Reshaping a nanobody against a Microbacterium HNH protein

The starting design was a nanobody modelled against an HNH endonuclease signature motif containing protein from Microbacterium. All structures and binding outcomes described here are computational predictions, and none has been measured.

Target sequence: MLSPRNRGDSSATRRASMSSAIPAKVRRAVAERSGGQCERCFSAGPLELHHRKFRSRGGKHTVENLVALCGWGNHTGCHGKAHTDGDGGWSVHSWDNPRHIPVRDDAGRLWWLLPNATRQEVTEPPF

Starting nanobody: QVQLQESGGGLVQAGGSLRLSCAASGRTWDIMGIGWFRQAPGKEREFVATVRLLGGSTVYADFVKGRFTLSRDNAKNMVYLQMNSLKPEDTAVYYCGASRSTEPSSEEQHYDYWGQGTQVTVSS

Residues are numbered sequentially along each chain, without an antibody numbering scheme. The nanobody gathered A24, T28, I31, I34, L53, N74 and N77 around the target's last residue, F127. In CDR1, W29 lay along the target's tail, while R27 and D30 formed salt bridges with target D87 and R104, respectively. CDR3 followed the target's loops from G86 to I101, with its T102 pairing backbone to backbone with target H100. Each variant was built on the best sequence so far, the working design, and compared with it.

1. With T28W, R100V and S101T, interaction with the target was predicted to be strongly disfavoured. T28 had rested against target F127, R100 had hydrogen-bonded to the backbone of target G86, and S101 had touched target I101. The variant could not be placed reliably, so there were no new contacts to explain the loss.

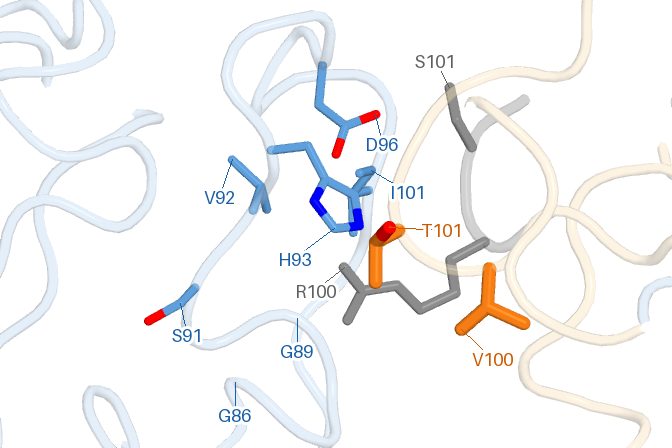
R100V and S101T laid onto the earlier pose near target G86, D96 and I101, with old side chains gray, new ones orange and target residues blue. Throughout, dashed lines are the polar contacts of just the one model drawn; the discussion ignores those that don't recur across predictions.

2. The expected effect of W29S, P104L and Q109R on affinity was beneficial. Serine gave up the tryptophan's broad contact with target L110 and the tail, and position 104 had no lasting contact before or after. Where Q109 had only grazed target W95, R109 settled against it and added a hydrogen bond through its own backbone. Arginine suits an aromatic face, which may have outweighed the lost packing. This became the working design.

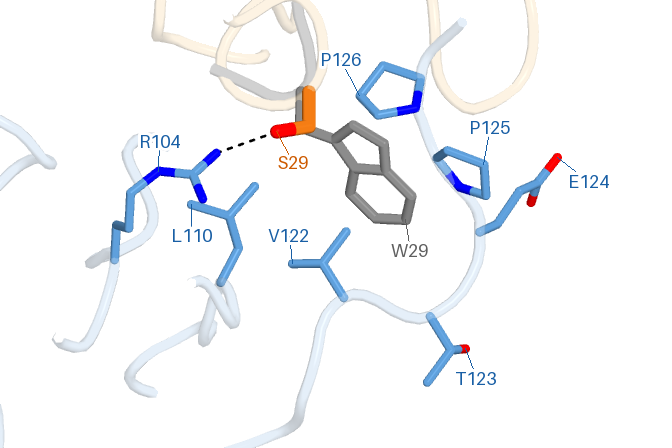
W29S beside target R104, L110 and the tail from V122 to P126.

3. The sequence containing D30W and D112G was predicted to bind far more loosely. W30 lay against target D87, G88 and R104 but could not replace the salt bridge to R104, and G112 lost a light touch on target H93. Binder M32 also left target W112, suggesting that the bulky ring displaced CDR1.

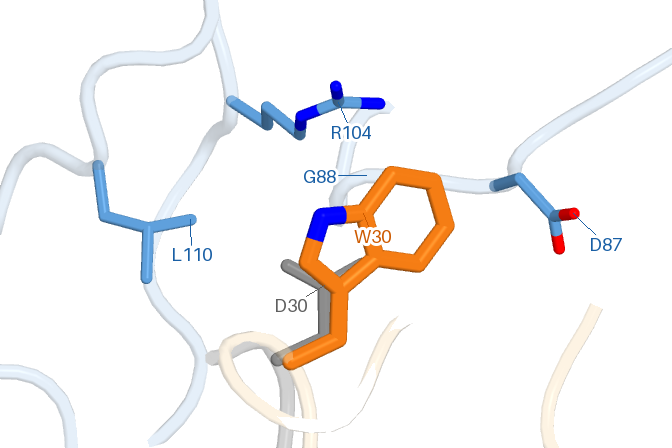
D30W among target D87, G88, R104 and L110.

4. Under R27Q, D30Y and H110I, the modelled interaction was disfavoured. Both CDR1 salt bridges disappeared: Q27 only brushed target R104, and Y30 sat against target D87, G88 and R104. I110 also made less contact with target W95 than histidine had. Neutral side chains seemed a poor exchange at this charged patch.

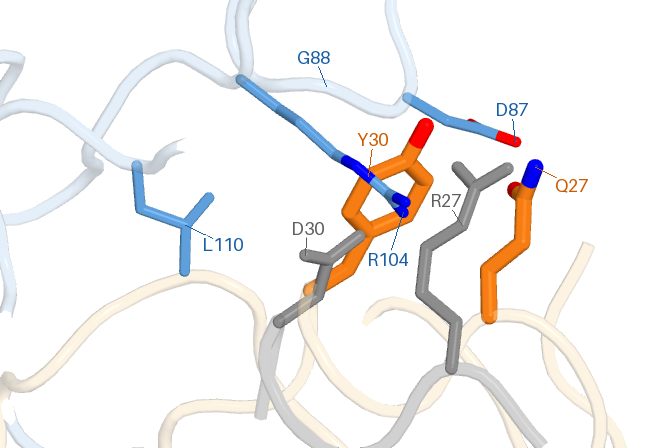
D30Y and R27Q near target D87, G88 and R104.

5. The predicted effect of R27S and L53V on affinity was strongly detrimental. Serine lost the arginine's contacts with target D87 and R104, while the shorter valine let go of target P126 and scarcely reached F127. The hydrogen bond from binder R109 to target W95 went too, so the loosening appeared to spread across the interface.

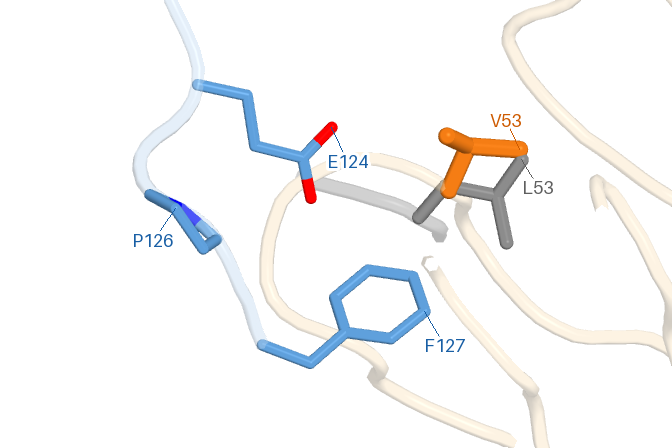
L53V beside target E124, P126 and F127.

6. The variant carrying L53H, R100G and S101N was computed to bind much more loosely. It changed the leucine against target P126 and F127, the arginine then salt-bridged to target D96, and the serine against target I101. No dependable pose emerged, so the loss of hydrophobic packing and a charge pair is only a plausible cause.

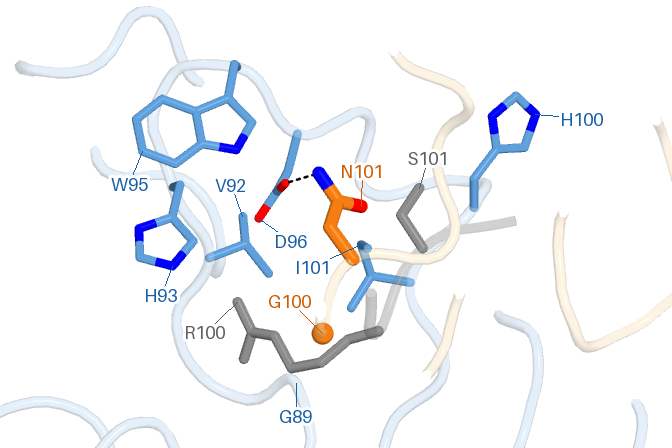
R100G and S101N with target H93, D96, H100 and I101.

7. With R27Y and R109N, binding was expected to be strongly disfavoured. Tyrosine found no stable contact in place of the salt bridge to target D87, and asparagine only skimmed target W95, without the backbone hydrogen bond. The reach or charge of the arginines probably mattered, though their contributions could not be separated.

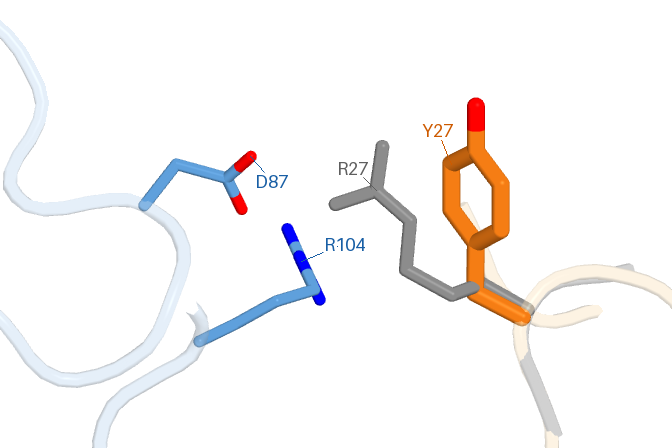
R27Y beside target D87 and R104.

8. The modelled effect of D30G and T102Y on affinity was beneficial. Y102 kept the backbone pairing with target H100 and the contact with target W112, trading threonine's additional hydrogen bond for packing against H100. G30 surrendered the salt bridge to target R104, but binder N74 gained packing and a hydrogen bond at target P126. Glycine may have let the nanobody settle closer to the tail. Both substitutions were carried forward.

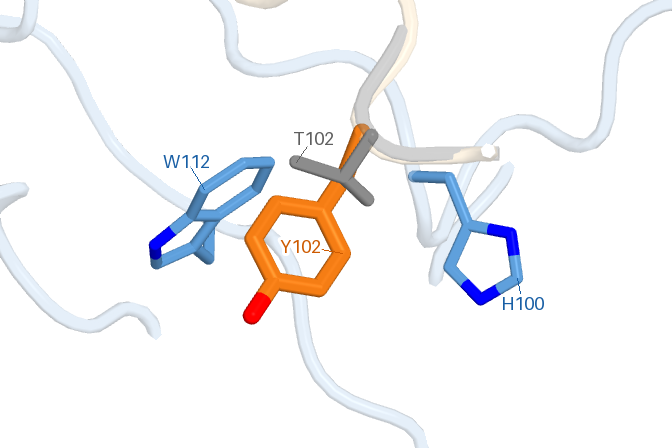
T102Y with target H100 and W112.

9. The sequence containing T28S and I31K was predicted to bind more loosely. Lacking threonine's methyl group, S28 only grazed target P126 and F127, although K31 still lay against F127. Binder N74 lost its hold on target P126. A less hydrophobic lining probably suited the target's terminal phenylalanine less well.

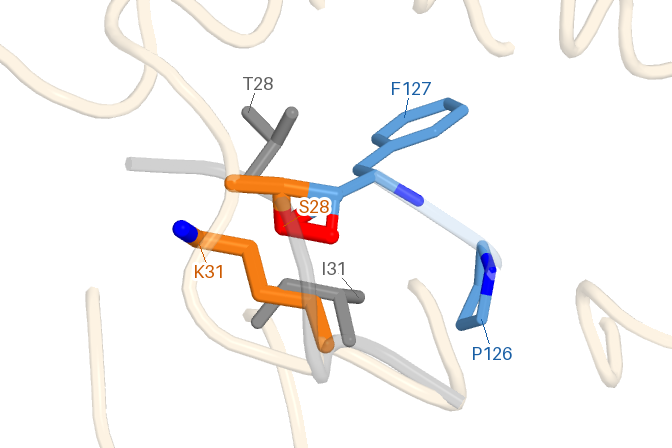
T28S and I31K around target P126 and F127.

10. Under G30A and S101A, the computed interaction was strongly disfavoured. A30 brushed target D87 instead of R104 and L110, A101 kept the contact with target I101, and binder N74 stopped packing against target P126. These modest shifts do not explain so large a drop, though the loop may need a backbone shape that glycine adopts more easily.

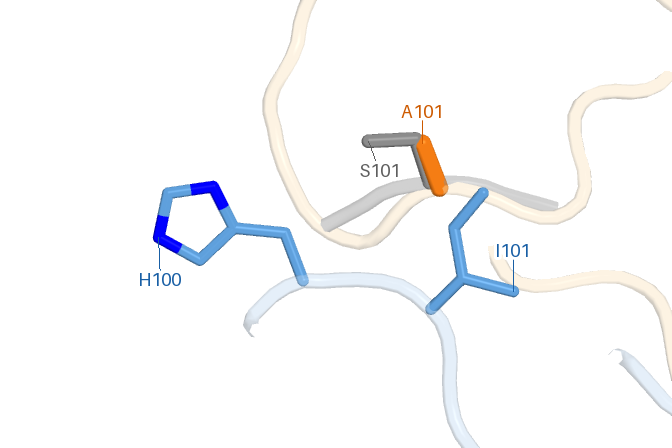
S101A beside target H100 and I101.

11. The expected effect of S29W, M32F and E103N on affinity was detrimental. The restored tryptophan covered target L110, P125 and P126, and F32 kept methionine's partners, while N103 lost a hydrogen bond to target H100. Binder T28 and N74 lost their grip on target F127 and P126, respectively, suggesting that the larger rings disturbed the tail's seating.

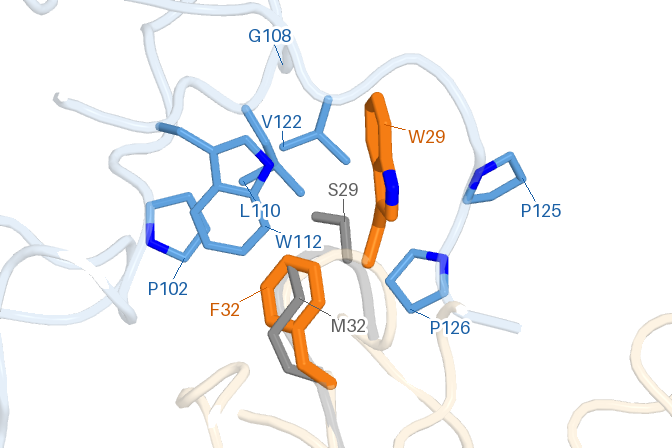
S29W and M32F near target P102, L110, W112, P125 and P126.

12. The variant carrying S57D, S99T and Y102R was predicted to bind more tightly. Positions 57 and 99 made no lasting target contact before or after. R102 preserved tyrosine's backbone pairing and packing, and added hydrogen bonds to target H100 and the backbone of target R99. Those bonds may have outweighed the nearby positive charge of R99 and the lost salt bridge from binder R100 to target D96. All three substitutions entered the working design.

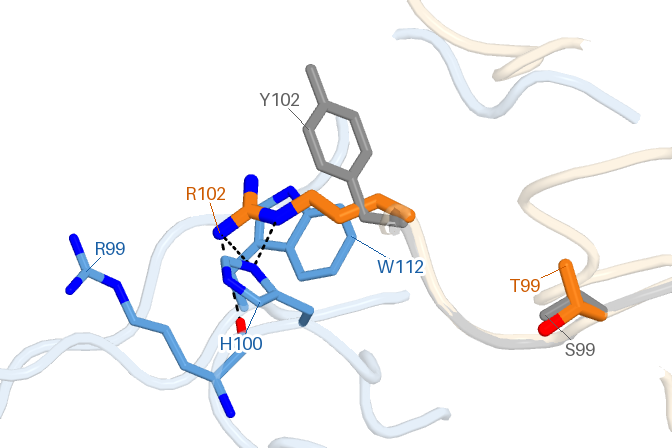
Y102R and S99T with target R99, H100 and W112.

13. With I31N, R102K and R109Y, interaction was predicted to be strongly disfavoured. I31 had lined the site for target F127, R102 had bonded to target R99 and H100, and R109 had leaned on target W95. Lysine keeps arginine's charge with less capacity for hydrogen bonding, but without a trustworthy pose the cause remained open.

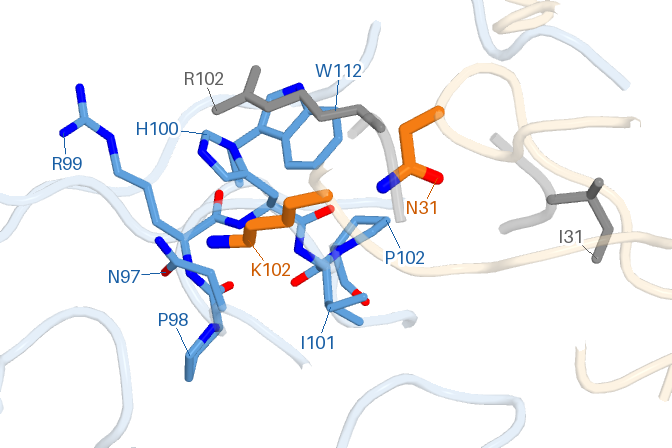
R102K and I31N laid onto the earlier pose, with target R99, H100, P102 and W112.

14. The computed effect of L54P and Y113D on affinity was detrimental. Proline lost the leucine's contact with target P126, and D113 lost the tyrosine's hydrogen bond and packing with target D87, whose negative charge may have repelled it. Binder R27 regained its salt bridge to that aspartate, apparently without making up the difference.

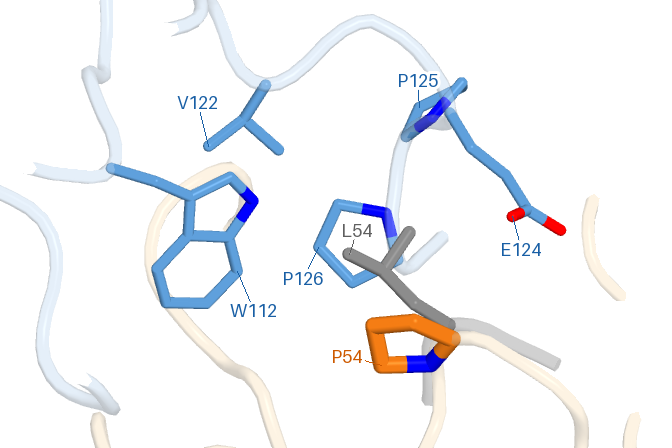
L54P near target W112 and tail residues E124 to P126.

15. The sequence containing G30A, R102L and R109F was expected to bind far more loosely. L102 retained the backbone pairing with target H100 and the contact with target W112, but its nonpolar side chain could not supply arginine's hydrogen bonds. F109 still rested on target W95. A30 made only glancing contacts and, as in the earlier alanine variant, binder N74 no longer packed against target P126.

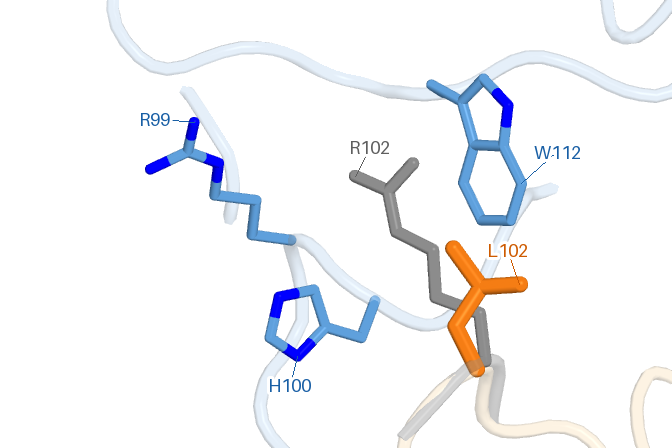
R102L beside target R99, H100 and W112.

16. Under L53I and L54F, the modelled interaction was disfavoured. F54 spread across target E124, P125 and P126, but I53 kept only target F127. Binder M32 also lost target P126, and binder T28 lost target F127. The wider contact at position 54 seemed to come at the expense of the fit around the tail's tip.

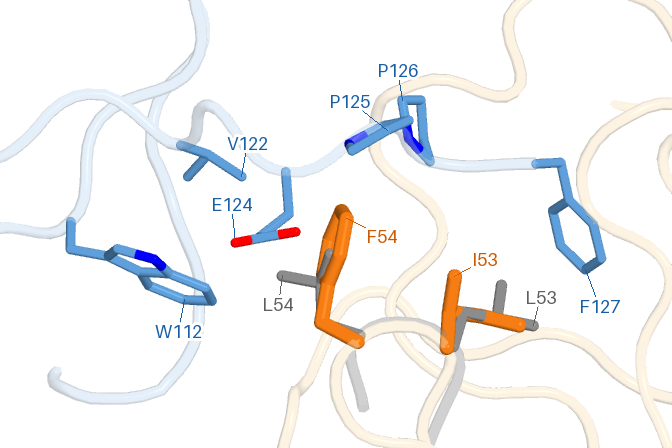
L54F and L53I along target E124, P125, P126 and F127.

The best design overall was variant 12, predicted to bind far better than the start and modelled with a confident interface. It carried W29S, D30G, S57D, S99T, T102R, P104L and Q109R.

Final nanobody: QVQLQESGGGLVQAGGSLRLSCAASGRTSGIMGIGWFRQAPGKEREFVATVRLLGGDTVYADFVKGRFTLSRDNAKNMVYLQMNSLKPEDTAVYYCGATRSRELSSEERHYDYWGQGTQVTVSS

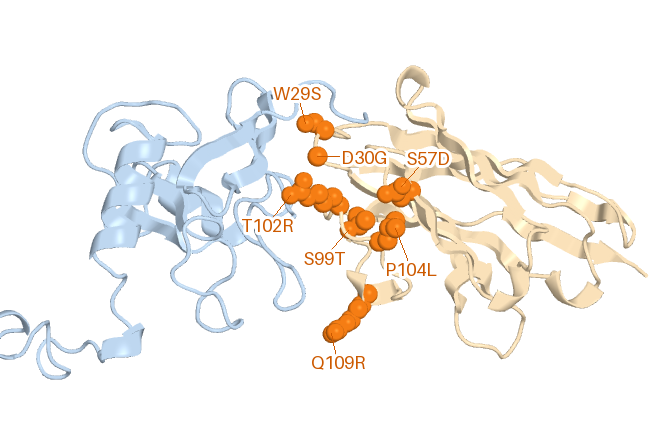
The final complex, with the target pale blue, the binder pale orange and side chains that differ from the start as orange spheres.

The predictions favour a binder that cups the target's P126 and F127 while holding its neighbouring loops with CDR3. Since substitutions always came in groups, preferences at single positions are inferences. The cup uses binder A24, T28, I31, M32, I34, L53 and L54, mostly small or medium nonpolar side chains, together with N74 and N77. Beside it, serine at 29 and glycine at 30 were preferred.

In CDR3, the predictions favour arginine at 102 for hydrogen bonds to target R99 and H100 and packing against target W112, arginine at 109 and histidine at 110 against target W95, and arginine at 100 near target G86 and D87. Binder D112 and Y113 add hydrogen bonds to target H93 and D87. The models argue against enlarging position 30, making the cup more polar or reshaping its leucines, and replacing these arginines or R27, even though R27 was not among the final contacts. Extra aromatic bulk in CDR1 or CDR2 is also best avoided, since it repeatedly came with lost contacts elsewhere and weaker predicted binding.